Designing a minibinder against a Micrococcaceae DUF86 protein

The target is a DUF86 domain-containing protein from Micrococcaceae, possibly one domain of a longer chain. Its site is mostly helical, with hydrophobic side chains among charged and polar ones. All structures and binding effects described here are computed, not measured.

Target sequence: MNHTPDGAAGGHFAHRKRQESTFSLAEAPPERILTLLEAMEQRLDWAREIVAEGEEAFNRPANWRSRESLKSISMDLNTAADRFPERVREQYPDIPWRALRGLRNILAHDYTSTRYDILWNTAKRDLPRVRSQLAALRADIEGQPTGRDD

Starting binder, 70 residues: NDFFDDFFDEEFFDFDDLDTPDGQMSLNFMIDFLKAMIKEFEAEGMDNSEDDEGRKEYIKLKKKLKELEA

A model of the two together, with the target as the first chain:
Amino acid sequence: MNHTPDGAAGGHFAHRKRQESTFSLAEAPPERILTLLEAMEQRLDWAREIVAEGEEAFNRPANWRSRESLKSISMDLNTAADRFPERVREQYPDIPWRALRGLRNILAHDYTSTRYDILWNTAKRDLPRVRSQLAALRADIEGQPTGRDD
Amino acid sequence: NDFFDDFFDEEFFDFDDLDTPDGQMSLNFMIDFLKAMIKEFEAEGMDNSEDDEGRKEYIKLKKKLKELEA
């Protein structure tokens, strides 16, 4: 029994297109991408707040919370970047996806005693640019779900 | 070179094209790693050590850092 009104040969359902789910693309729905984007943006904003406290404050022994927060922020950025579909990452090469996914190696390496220095410098030097580059991806998701800027 | 290969896995770090965002961020990671190692060697006295192996390694780290920052 066929309950598509378009018939068997020409309709969206006749080709077994992805209209049988709640999303038009099963692999990379815009809502999932937006969720990942929001997670990254929030972590980048939190990292900016930690950097704004200053390097001396960050390294003060009593300020262990900021150091642990930056570690958690960095891990969450790694996780979010890793979860972006490869197709999306390939379309936005101005975002350093591979290096963001490499934060895991920084966090887990045998020289962990220097880990906070590296995370601090990354947050101060690199993450503001990442924050800025995500704006292009957000604009495309909110205004042009299929297009990208040239 | 070889002492960085385990830390800077090619899957996640791009040193082949430094003009890309991945290349720039990968370069920055390497620079920061070298700076951290140099700082640690100096704190241990290896920059003025009579230990030839420690001082040779320190000099190699400083040379590599200078090359990357050029």

The first mutant is M25F, in binder helix 2, where methionine rests against target P96, A99 and D126. The swap likely disfavors complex formation, so the starting design remains the running best. No reliable pose emerges, but a rigid ring may fit poorly where a flexible chain sat.

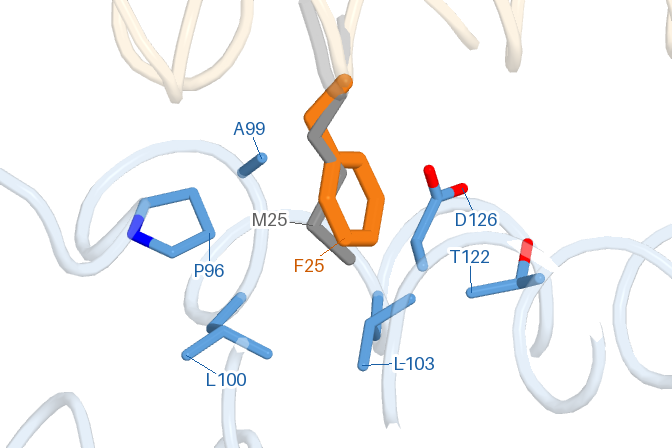
M25F near target P96, A99 and D126, with the old side chain gray, the new one orange and target residues blue. Only one of the repeated predictions is pictured each time, with dashes for its possible hydrogen bonds; the text follows the consensus of the predictions, so the two can differ.

Next is F12W+D14Q+N28K. In the binder's loop, F12 touches target R101 and G102, and D14 pairs with target R98; on helix 2, N28 hydrogen-bonds to target D126. The complex is likely far looser than with the running best. Losing the salt bridge could contribute, though without a dependable pose the blame stays unassigned.

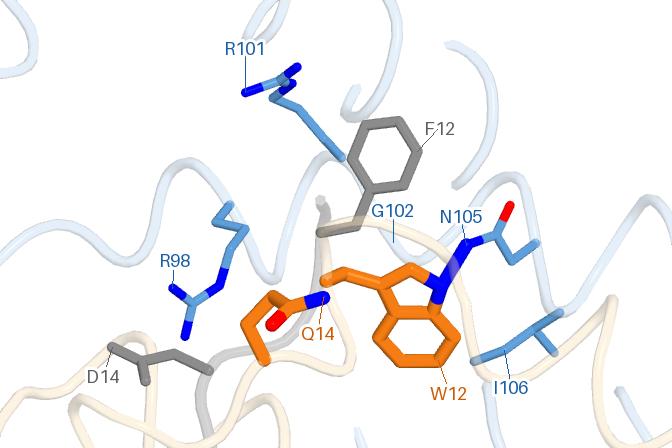
F12W and D14Q beside target R98, R101 and G102.

N1Q+F12Y+M25F changes the binder's N-terminus, which has no lasting contact, along with the same loop ring and helix methionine. The binding outlook is likely negative. The pose is again uncertain, and M25F, unfavorable alone, may be explanation enough.

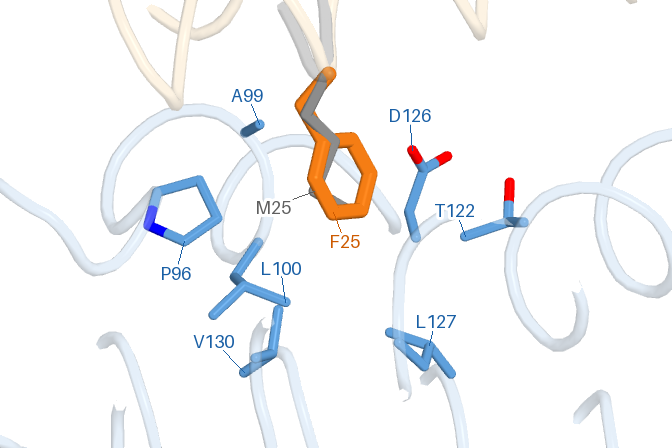
M25F among target P96, A99, T122 and D126.

F7W+A36S alters a helix 1 ring lying on target I106 and H109, and a helix 2 alanine touching target T114. With both in place, the binder is predicted to outperform the running best, and they carry forward. Binder W7 keeps the old contacts and reaches target T114 and I118, while binder S36 hydrogen-bonds to target T114 and D117. The broader ring, the added hydroxyl or both could be responsible.

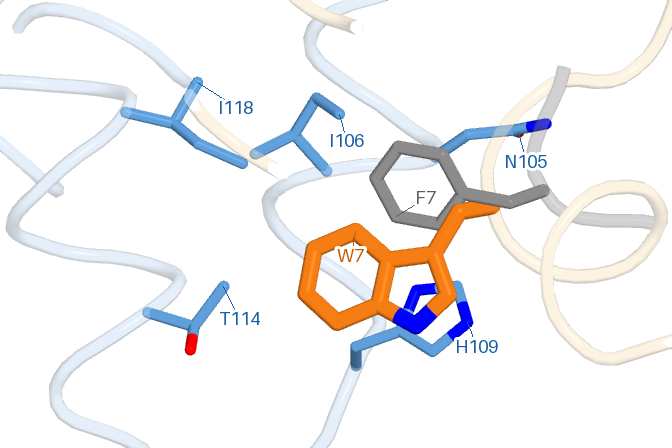
F7W with target I106, H109, T114 and I118.

In P21Q+M25F+D32H, two more helix 2 swaps accompany M25F. Binder P21 sits against target D94 and P96, and binder D32 against target I118 and N121. The modelled grip loosens sharply. There is no trustworthy pose to show why.

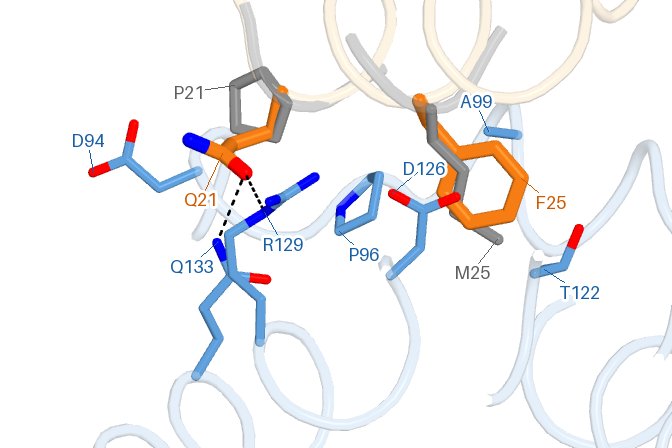
M25F and P21Q near target D94, P96, A99 and D126.

W7G+F29Y+K39I replaces the new tryptophan, a helix 2 ring touching target A99, L103, I118 and T122, and a lysine paired with target D117. It likely disfavors complex formation strongly. The binder shifts: its G7 only grazes target N105, its Y29 meets target I106 and I118, and its I39 finds no steady partner. Losing both a large ring and a salt bridge is a plausible cause.

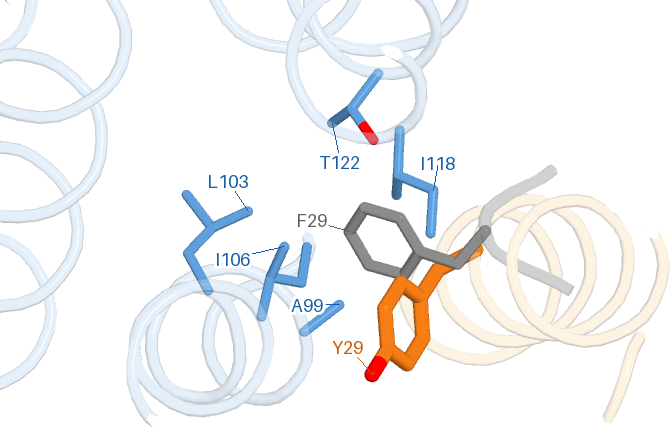
F29Y among target A99, L103, I106, I118 and T122.

F29M changes only that helix 2 ring, with its contacts from target A99 to T122. The complex is likely tighter, making this the running best. Binder M29 lies against target I106 and I118, while binder F13 loses touch with target N105. A flexible chain may settle between the isoleucines more easily than a ring does.

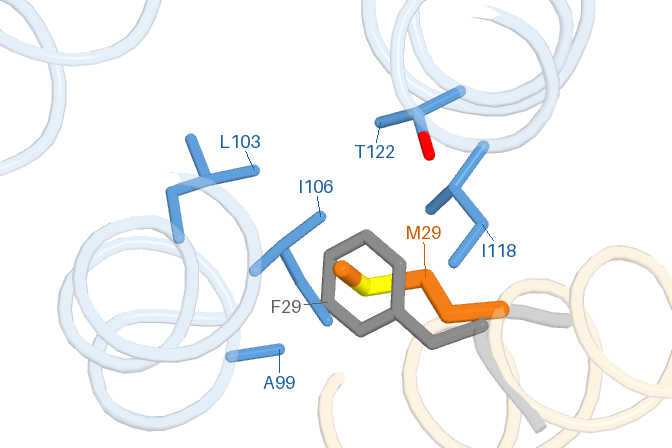
F29M among target A99, L103, I106, I118 and T122.

D9P+P21A+E57L changes a loop aspartate that brushes target N105, the proline on target D94 and P96, and a helix 3 glutamate with no stable target contact. The outlook for binding is likely positive, and all three are kept. Binder P9 now rests on target N105, A21 retains the old proline's partners, and L57 stays unengaged. The backbone of binder D6 also bonds to target N105, and binder M37 reaches target Y111. Proline may stiffen the loop usefully, but its effect is not isolated.

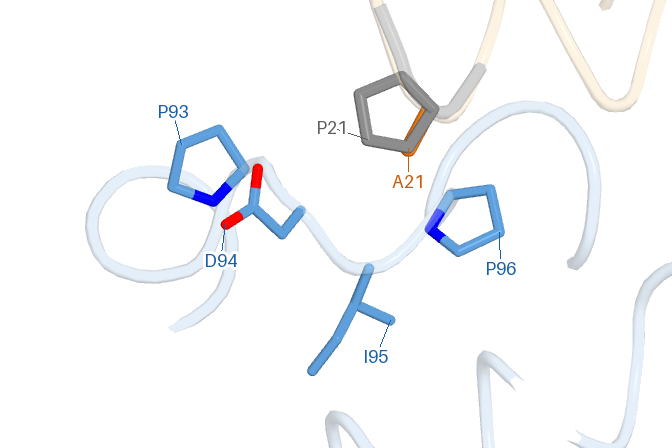
P21A beside target P93, D94, I95 and P96.

F12W, by itself, enlarges the loop ring over target R101 and G102. The binder is expected to roughly match the running best, which stays unchanged. Binder W12 holds both contacts and adds a backbone hydrogen bond with target A99, apparently to little net effect.

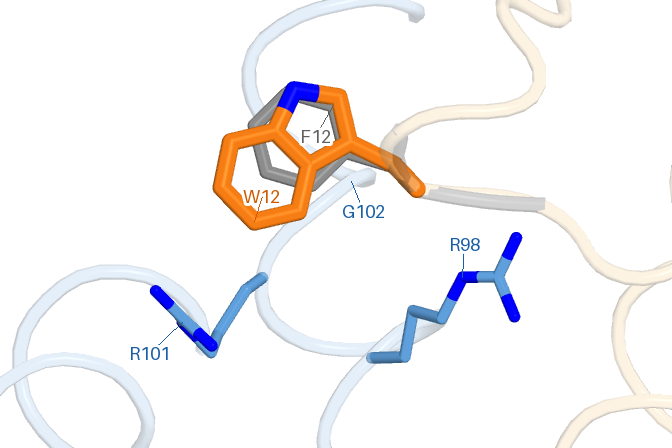
F12W with target R98, R101 and G102.

Then comes D6Y+E11Q+M37V. Binder D6, in helix 1, hydrogen-bonds to target N105 and H109; the loop backbone at E11 bonds to target R98; and M37, in helix 2, touches target Y111 and T114. The predicted grip loosens. Binder Y6 leans on target H109 and moves its backbone bond there, while binder Q11 and V37 make only glancing contact. Any of these changes could account for the decline.

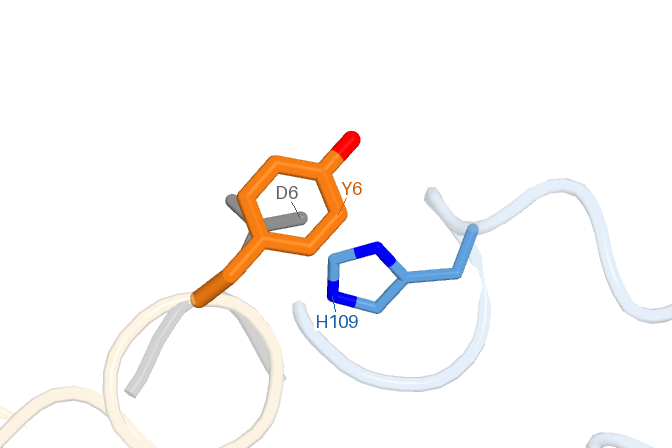
D6Y next to target H109.

N28D puts a charge on the helix 2 amide that touches target R125 and hydrogen-bonds to target D126. This likely disfavors complex formation by a wide margin. Binder D28 gains a salt bridge with target R129 but loses the hydrogen bond, and binder W7 slips off target T114 and I118. The probable cause is repulsion, since an acid now faces target D126 where a donor used to be.

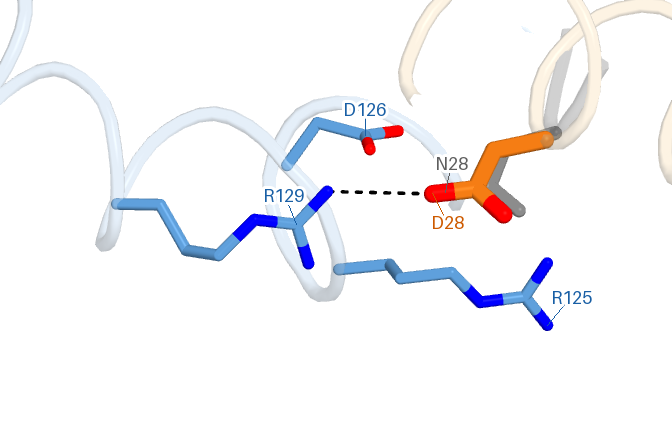
N28D with target R125, D126 and R129.

F12W+D32A+S36H combines the larger loop ring with swaps at binder D32, now salt-bridged to target R125, and binder S36, bonded to target T114 and D117. The complex is likely much looser than with the running best. Binder W12 moves to target I106, A32 keeps only target I118, and H36 still bonds to target D117 but leaves target T114. Since F12W alone looks neutral, the lost charge and the bulkier histidine are the main suspects.

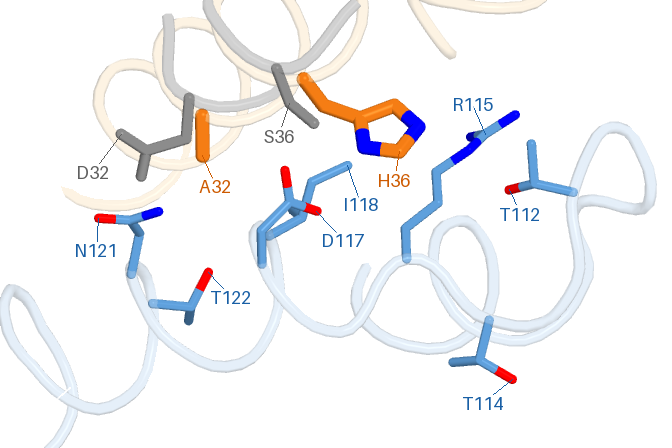
S36H and D32A near target T114, D117, I118 and N121.

D14W replaces the loop aspartate paired with target R98. Here the binding outlook is likely very negative. Binder W14 makes no lasting contact, and binder W7 loses target T114 and I118. The salt bridge may therefore help position the binder well beyond this loop.

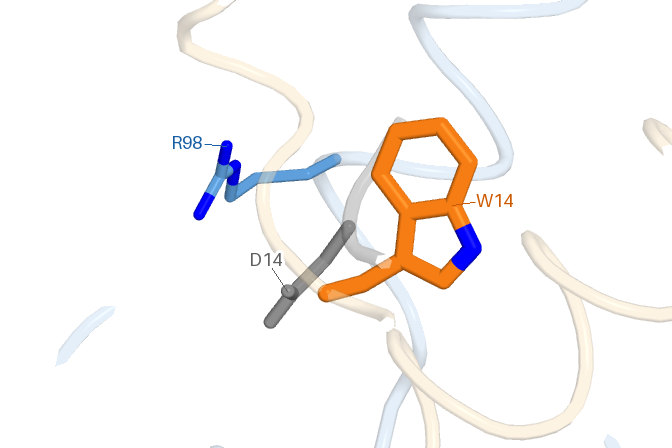
D14W beside target R98.

D6E+F12Y+A21P lengthens the acid bonded to target H109, adds a hydroxyl to the ring on target R101 and G102, and restores proline beside target D94 and P96. With these in place, the binder is predicted to be about level with the running best, so they are not kept. Binder E6 retains the backbone bond to target N105 but drops target H109, and the other two keep their partners. These positions seem to tolerate modest changes, unless opposing effects cancel.

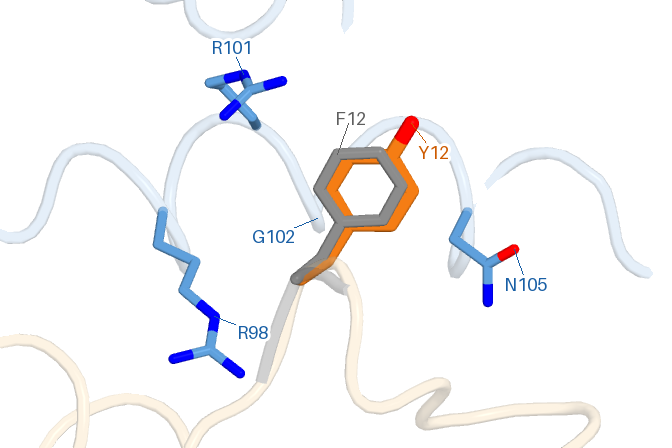
F12Y with target R98, R101, G102 and N105.

D6Y+P9T+D22E changes two binder residues that contact target N105, plus the helix 2 aspartate that hydrogen-bonds to the backbone of target W97, R98 and A99. The computed grip loosens greatly. Binder E22 preserves those bonds, but Y6 only rests on target H109, T9 hardly reaches target N105, and W7 loses target Y111, T114 and I118. Disturbance around helix 1 may be the cause, though a longer acid at position 22 could contribute.

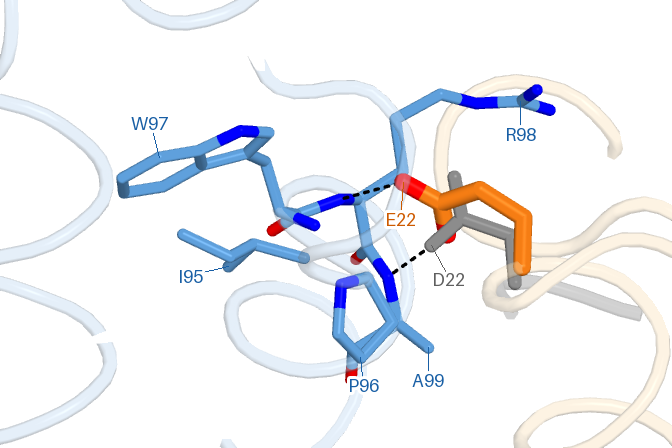
D22E alongside target P96, W97, R98 and A99.

D32L replaces the helix 2 acid that touches target I118 and N121 and pairs with target R125. It likely disfavors complex formation and is dropped. Leucine keeps the packing but cannot form the salt bridge, and binder K39 also parts from target D117. Charge seems to matter here as well as shape.

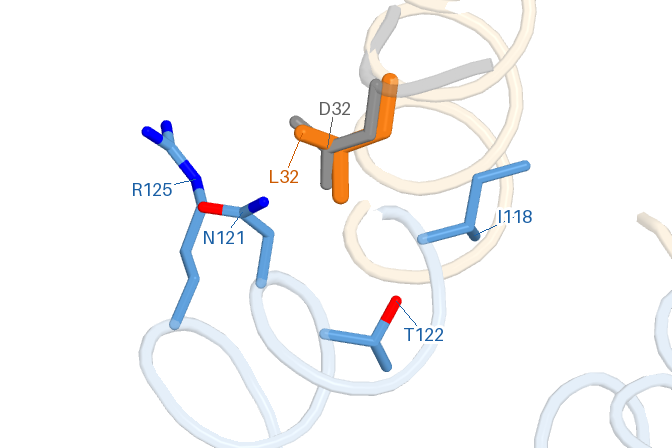
D32L with target I118, N121, T122 and R125.

The best design overall carries F7W+D9P+P21A+F29M+A36S+E57L. It has a confidently modelled interface and is predicted to bind far better than the start.

Final sequence: NDFFDDWFPEEFFDFDDLDTADGQMSLNMMIDFLKSMIKEFEAEGMDNSEDDEGRKLYIKLKKKLKELEA

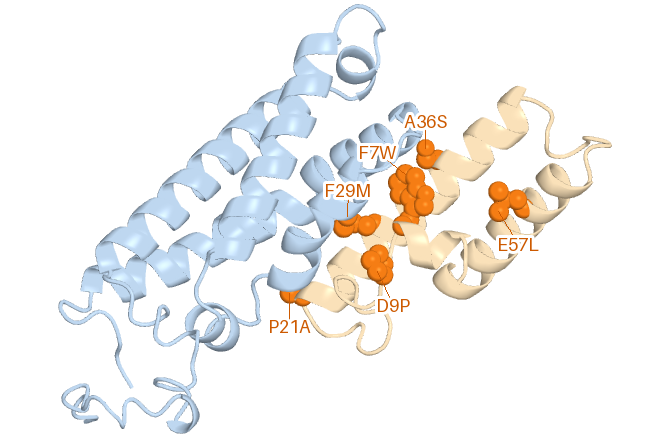
The final complex, with the target pale blue, the binder pale orange and side chains that differ from the start as orange spheres.

For this target, the predictions favor hydrophobic cover over its I106 and I118, supplied by a broad tryptophan at binder position 7 and a flexible methionine at 29. Around that, they favor matched polar partners: aspartate at 14 for target R98, aspartate at 32 for target R125, neutral asparagine at 28 for target D126, and a small serine at 36 for target T114 and D117. The favored binder also has methionine at 25, aspartate at 22 against the target backbone, and proline at 9, although support for positions 7, 9, 22 and 36 comes only from combined swaps. Binder position 12 appears to accept different aromatics, and 21 either alanine or proline. The predictions argue against phenylalanine at 25, an acid at 28, and trading the acids at 14 or 32 for hydrophobic side chains.